Designing a nanobody against a bacterial plasmid stabilization protein

The target was a bacterial plasmid stabilization protein, or possibly one domain of it.

Target sequence: MAKPVRLRQLAAADLDDASEYYRREAGEQTALDFVDAVERGIKRLRRNPQVGSLRFAYELAIPDLRAWPLERFPDVVFYVITDEEIDVWRVLHTRRDVPATIESPEA

Starting nanobody (VHH): QVQLQESGGGLVQPGGSLRLSCAASGSTLGIHEMGWYRQAPGKQRELVAAITNYGSTKYADSVKGRFTISRDNAKNTVYLQMNSLKPEDTAVYYCTAYFRITDESYWGQGTQVTVSS

Predicted complex (target, then binder):
């Protein structure tokens, strides 16, 4: 049985910000394609949550933090797998300073 | 957290028209599908019309050709144009929004449509 996905409030805000950025800079179709890429990425993680890279776990000293890049977009899904769910912490652009912007989410 | 606000319901004579609107606010990103359900007294809630973020539509057979759904993604608003209204269309109409990312659905409080002489 696939685990449910939880979007933390910061992750939902990240998605809002990125979608608006793509809409403004590249048009409505690109914003829709970004949302579709997120949906496909989440579907992949539900099927096999272990596919995400632990690359950032070492750098940030956050055990179990996994990273999964979106198809066709330079954004990365950051998440943790728990017994109960796939917990999505952030969705961040690769050109941002990822270590400076990730912290343990409150919700 | 998404809030859905319906408007446009009311009393109309048979053969008349109404236009329902539903605006989504809050965390509206990724609303994959918006639409309308209706429930008449003593009956099950039924789908009326739905539209995806890419614009694909579906309609209940009982309303095809009379109702038209449309969507403005920039405003996160869905519209239902209801023409050639019949007494059988009398119901509370509920706006819905479906988020595929989290597999969650949200519902408005409903707006009454009454088709009566």
């Amino acid at each position: 049985m696939a685990k449910p996905v939880r979007l933390r409030q910061l992750a939902a805000a990240d998605l809002d910000d990125a979608s608006e950025y793509y809409r403004r800079e590249a048009g409505e179709q690109t914003a829709l394609d970004f949302v579709d890429a997120v949906e496909r990425g989440i579907k992949r993680l539900r099927r096999n949550p272990q596919v995400g890279s632990l690359r950032f776990a070492y750098e940030l000293a956050i055990p179990d933090l996994r990273a999964w890049p979106l198809e066709r977009f330079p954004d990365v899904v950051f998440y943790v797998i728990t017994d109960e769910e796939i917990d999505v912490w952030r969705v961040l652009h690769t050109r941002r300073d990822v270590p400076a912007t990730i912290e343990s989410p409150e919700a | 957290q998404v809030q859905l606000q319906e408007s446009g319901g009311g009393l109309v004579q048979p053969g008349g028209s109404l236009r329902l609107s539903c605006a989504a606010s809050g965390s509206t990103l990724g609303i994959h599908e918006m639409g309308w359900y209706r429930q008449a007294p003593g009956k099950q809630r039924e789908l009326v019309a739905a539209i995806t973020n890419y614009g694909s539509t579906k309609y209940a057979d009982s309303v095809k050709g009379r109702f038209t759904i449309s969507r403005d993604n920039a405003k996160n608003t869905v519209y239902l144009q209801m023409n050639s209204l019949k007494p059988e269309d009398t119901a509370v109409y509920y706006c819905t929004a479906y988020f595929r990312i989290t597999d969650e659905s949200y519902w408005g409080q409903g707006t009454q449509v009454t088709v009566s002489s």

The site lay mostly on the target's helices, mixing hydrophobic residues (Ala12, Leu15, Leu32, Val35, Val38, Ile42) with acidic ones (Asp16, Asp33, Asp36, Glu39) and the basic Arg46. A strand added Val5 and Leu7. Numbering is sequential along each chain and follows no antibody scheme.

All structures here were modelled, and every binding outcome is a prediction from a modelled interface, not a measurement. Each variant was made from the baseline, the best nanobody up to that point, and compared with it.

1. I101W brought a decline in predicted affinity from the baseline. Ile101, in CDR3, had packed against target Leu7, Val38 and Glu39, with a backbone hydrogen bond to Arg46. The variant could not be placed reliably, so overcrowding by the large indole ring is only a plausible explanation.

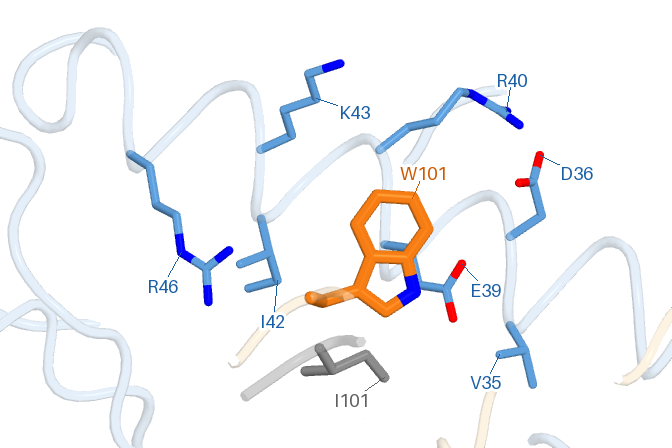
I101W overlaid on the baseline pose near target Glu39, Ile42 and Arg46, with the old side chain gray, the new one orange and target residues blue. In every panel, a dashed line is a polar contact in that particular model; a bond that most other predictions lack is treated as absent in the text.

2. Against the baseline, the G30A+R100P+I101T variant lost on predicted affinity and had no dependable pose. Gly30, in CDR1, had only grazed the target, but CDR3's Arg100 had formed a salt bridge with target Glu39. Proline cannot supply that charge, and threonine offers less hydrophobic surface than isoleucine. Either could have contributed.

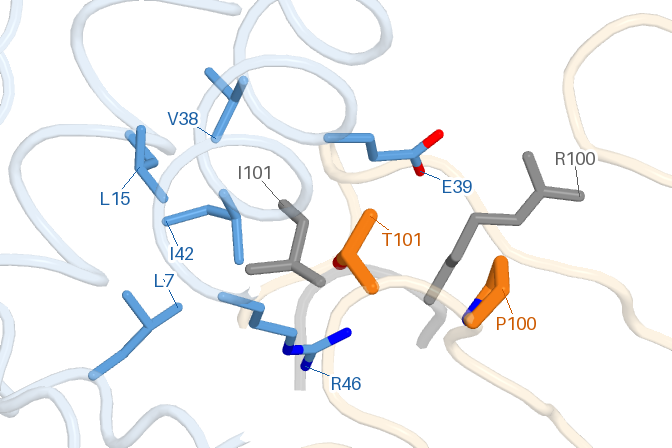
R100P and I101T overlaid on the baseline pose near target Leu7, Val38 and Glu39.

3. With L29D+G30D+D103Y installed, the nanobody was predicted to be an inferior binder, and its placement was uncertain. Leu29 had rested on target Leu15 and Asp16, while Asp103 had only brushed Arg46. Two new carboxylates near an acidic, partly hydrophobic surface may have been unfavorable, although neither was tested alone.

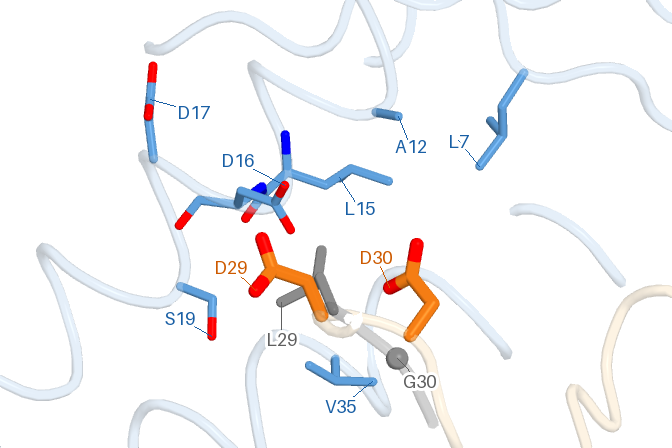
L29D and G30D overlaid on the baseline pose near target Leu15, Asp16 and Val35.

4. Y54R gave a large improvement in predicted affinity. Tyr54, in CDR2, had packed on target Leu32 and hydrogen-bonded to Asp33. Arginine kept the packing and formed salt bridges with Asp33 and Asp36, probably because its long chain could lie along the leucine while delivering positive charge to the acids. The binder's Thr102 also gained contact with target Val5. This variant became the baseline.

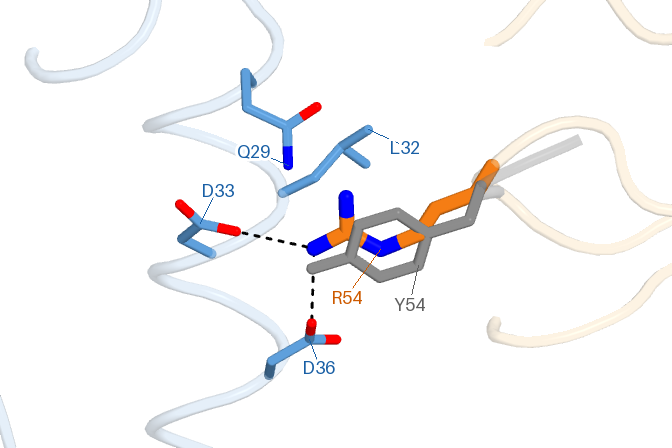
Y54R beside target Leu32, Asp33 and Asp36.

5. Against that baseline, L29S+G30L+F99L won by a wide margin on predicted affinity. Leu29 had packed on target Leu15, Asp16, Ser19 and Val35. Now Ser29 hydrogen-bonded to Asp16, and Leu30 covered Ala12 and Leu15, which the glycine had left untouched. Position 99 made no steady contact before or after. The binder's His32 gained a hydrogen bond to target Glu39, while Thr102 lost Val5. CDR1 seemed better matched, polar to polar and nonpolar to nonpolar, but no single mutation could be credited. All three were carried forward into the new baseline.

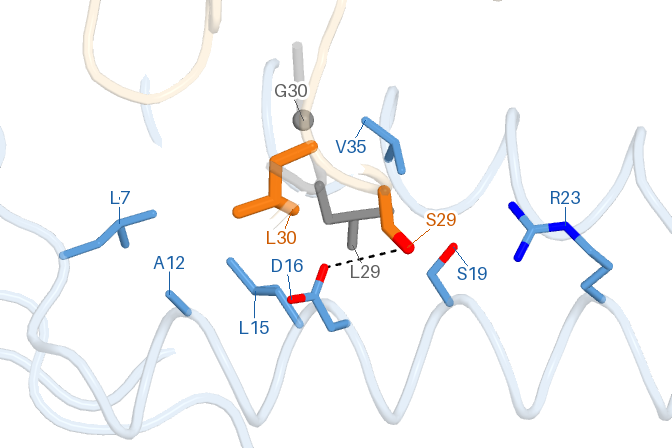
L29S and G30L beside target Ala12, Leu15 and Asp16.

6. With S27Y+S29H+R54I installed, the binder was expected to be about equivalent. Tyr27 packed on target Ala12, Ala13 and Asp16, where serine had made little contact. His29 hydrogen-bonded to Asp16 through the backbone and reached Ser19 and Glu20, also bonding to the latter. Ile54, however, lost the arginine's salt bridges and packing. Gains in CDR1 may have offset losses in CDR2, and the baseline stayed.

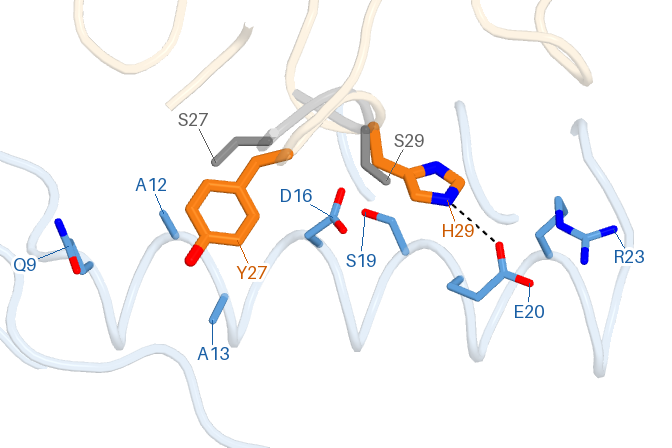
S27Y and S29H beside target Ala12, Ala13, Asp16 and Glu20.

7. T28S produced no real departure from the baseline's predicted affinity. Both side chains only skimmed target Asp16, so the missing methyl group presumably mattered little. The binder's Leu30 gained packing on target Val35 and Val38 without evident benefit, and the mutation was not kept.

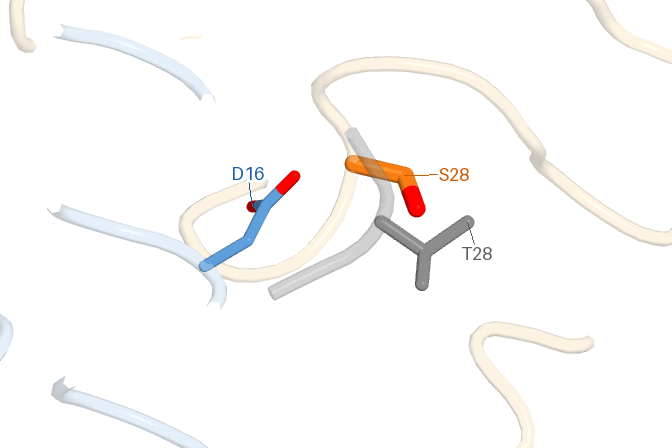
T28S beside target Asp16.

8. The G26I variant roughly tied with the baseline on predicted affinity and was set aside. Gly26 had grazed target Asp16, and isoleucine found no steady partner. Elsewhere, the binder's Ser29 and His32 lost their hydrogen bonds and Ile101 lost target Glu39, while Leu30 reached Asp16 and Thr102 reached Val5. Those hydrogen bonds were apparently not indispensable.

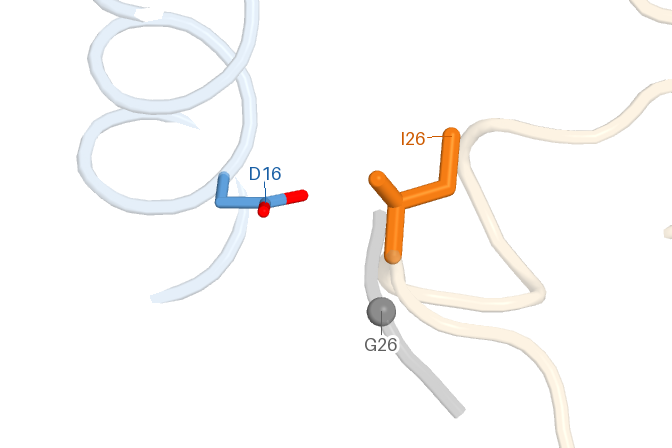
G26I near target Asp16.

9. With S27T+S29Y+T102Y installed, the model predicted an inferior binder. Thr27 remained marginal, and Tyr102 packed on target Leu7 as threonine had. Tyr29 gave up the serine's hold on target Asp16 to lie against Ser19 and Arg23, and the binder's His32 lost its bond to Glu39. Leaving Asp16 may have been costly, but the mutations were not separated.

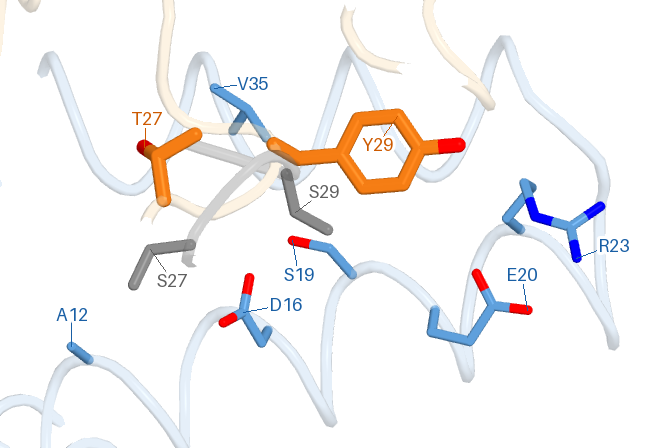
S27T and S29Y beside target Asp16, Ser19 and Arg23.

10. S27Y+L30W+I101N caused a steep decline in predicted affinity and left no reliable pose. Tyr27 had been accommodated in variant 6, which cast suspicion on the other two mutations. Tryptophan may have been too bulky for Leu30's place on target Ala12 and Leu15, and asparagine too polar for Ile101's place on Leu7 and Val38.

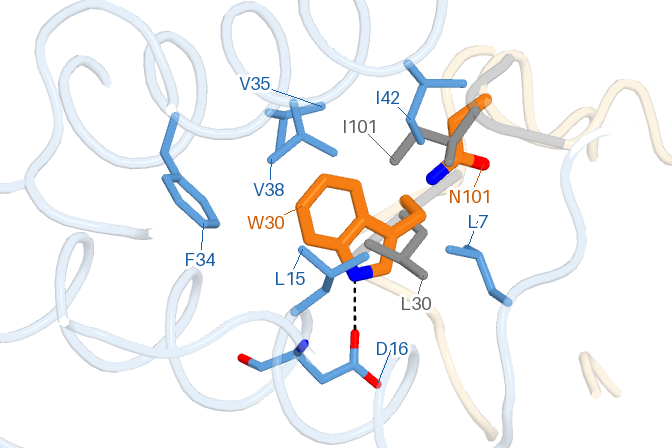
L30W and I101N beside target Leu7, Leu15, Val35 and Val38.

11. Against the baseline, S27G lost on predicted affinity. Ser27 had only brushed target Ala12 and Asp16, whereas glycine gained a backbone hydrogen bond to Asp16. The contacts therefore did not explain the result, though a more flexible loop is one possibility.

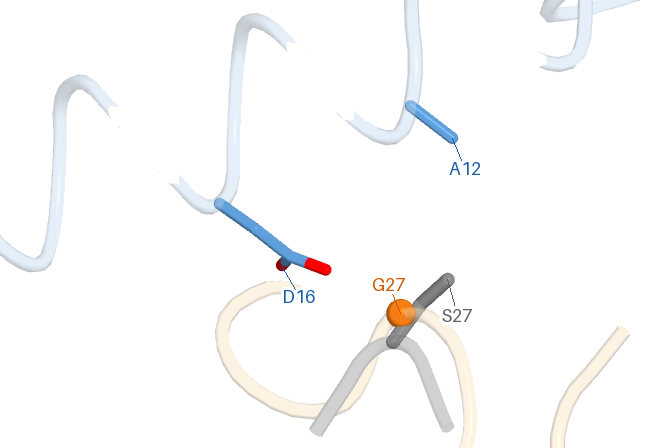
S27G beside target Ala12 and Asp16.

12. With R54N installed, the nanobody was predicted to bind more weakly. The short, neutral asparagine lost the salt bridges to target Asp33 and Asp36 and scarcely reached Leu32. Together with variant 4, this suggested that length and positive charge were valuable here.

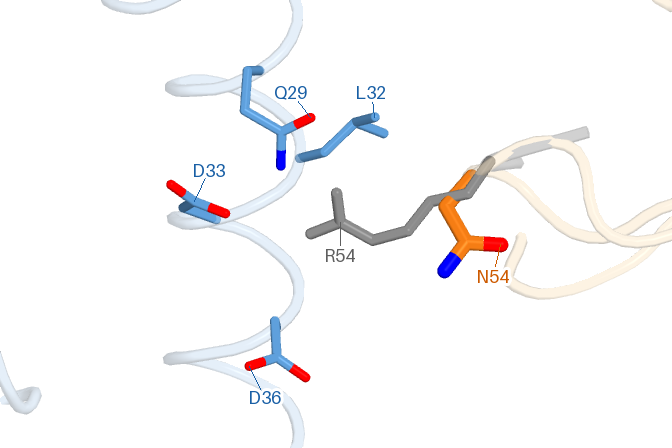
R54N beside target Leu32, Asp33 and Asp36.

13. S29H left predicted affinity about where it was and was not adopted. Histidine packed on target Asp16 and Ser19, with a backbone hydrogen bond to Asp16. Unlike Tyr29, it preserved the serine's attachment to that aspartate, which may explain why it was tolerated.

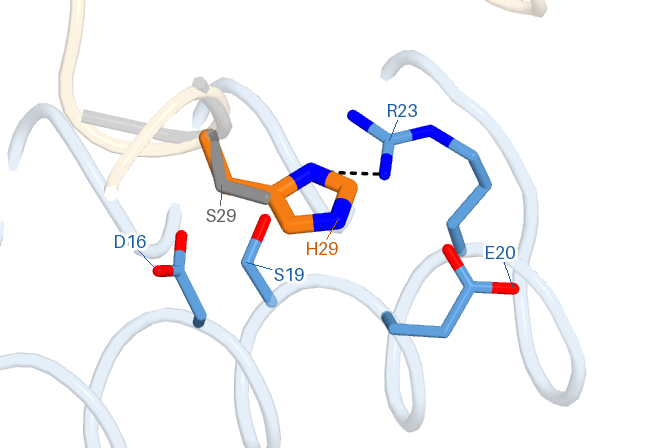
S29H beside target Asp16 and Ser19.

14. The T102V variant came out about level on predicted affinity, so threonine stayed. Valine has nearly the same shape and packed on the same target residue, Leu7, suggesting that the hydroxyl contributed little. A new backbone hydrogen bond from the binder's Arg100 to target Arg46 brought no clear advantage.

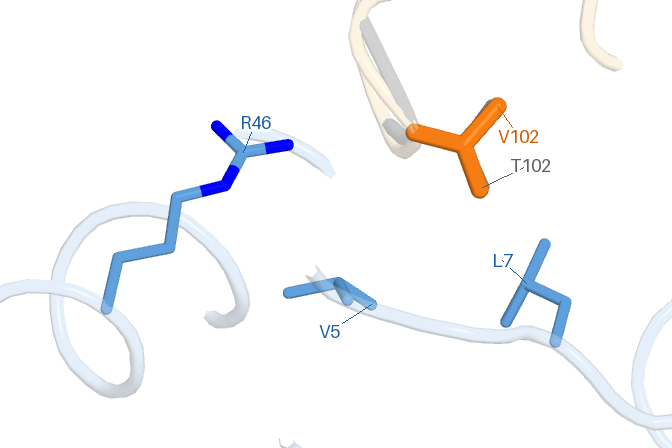
T102V beside target Val5, Leu7 and Arg46.

15. With I101Q installed, the binder was expected to be far inferior. Glutamine kept the backbone bond to target Arg46 and packed on Glu39 and Ile42, but lost Leu7 and Val38. The binder's His32 also lost its bond to Glu39. This single mutation pointed to the value of isoleucine's hydrophobic packing.

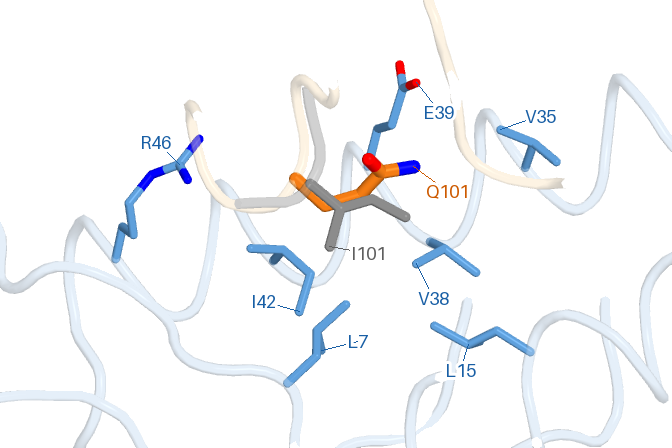
I101Q among target Leu7, Val38, Glu39 and Ile42.

16. I101D led to a large drop in predicted affinity, with no trustworthy pose. A carboxylate in the isoleucine's place would face nonpolar target Leu7 and Val38 and the like-charged Glu39, probably incurring both desolvation and repulsion.

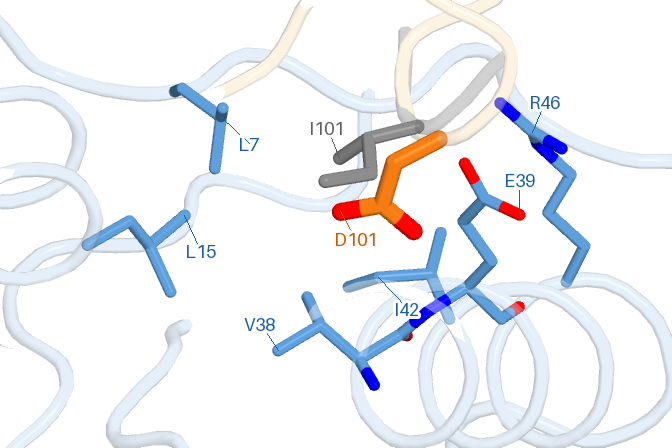
I101D overlaid on the baseline pose near target Leu7, Val38 and Glu39.

17. Against the baseline, R100K+I101Y+D103I lost heavily on predicted affinity. Lys100 still packed on target Glu39 but lacked the salt bridge. Tyr101 kept the isoleucine's contacts and added target Ile42, Ile103 packed on Arg46, and the binder's Thr102 lost Leu7. The missing salt bridge or a strained aromatic fit could have outweighed the added packing.

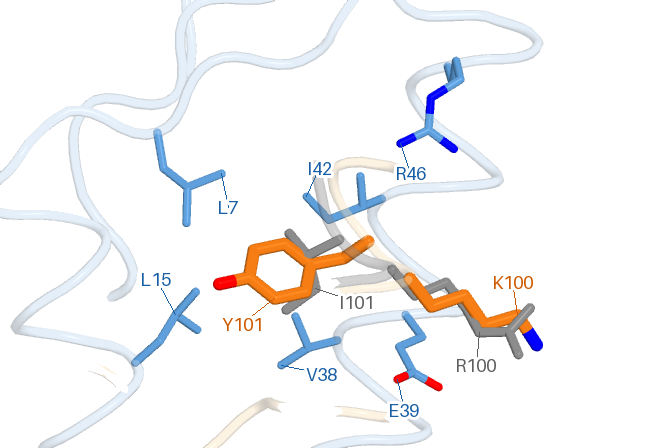
R100K and I101Y beside target Leu7, Val38, Glu39 and Ile42.

The best design overall was variant 5, carrying L29S+G30L+Y54R+F99L. It had a confidently modelled interface and far better predicted affinity than the starting nanobody.

Final sequence: QVQLQESGGGLVQPGGSLRLSCAASGSTSLIHEMGWYRQAPGKQRELVAAITNRGSTKYADSVKGRFTISRDNAKNTVYLQMNSLKPEDTAVYYCTAYLRITDESYWGQGTQVTVSS

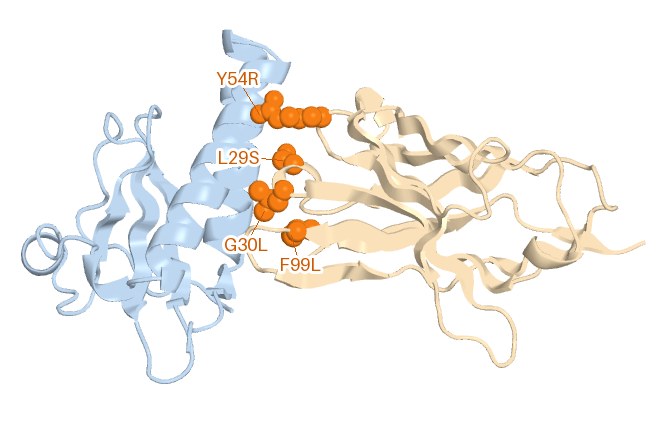
The final complex, with the target pale blue, the binder pale orange and the side chains that differ from the start as orange spheres.

For this target, the predictions favored an interface shared among all three binder loops. In CDR3, they favored a branched aliphatic side chain, Ile101, against target Leu7 and Val38, with Arg100 paired to Glu39 and threonine or valine at 102 on Leu7. In CDR2, they favored the long, positive Arg54 lying across target Leu32 to reach Asp33 and Asp36. In CDR1, they favored Leu30 over target Ala12 and Leu15, together with serine or histidine at 29 engaging Asp16. Binder positions 26 and 28 tolerated the changes tried.

Above all, the predictions argued against polar, charged or bulky aromatic replacements for Ile101. They also disfavored asparagine at 54 and glycine at 27 and, less certainly because these came only in combinations, acidic residues at 29 and 30, tyrosine at 29, tryptophan at 30 and the loss of Arg100.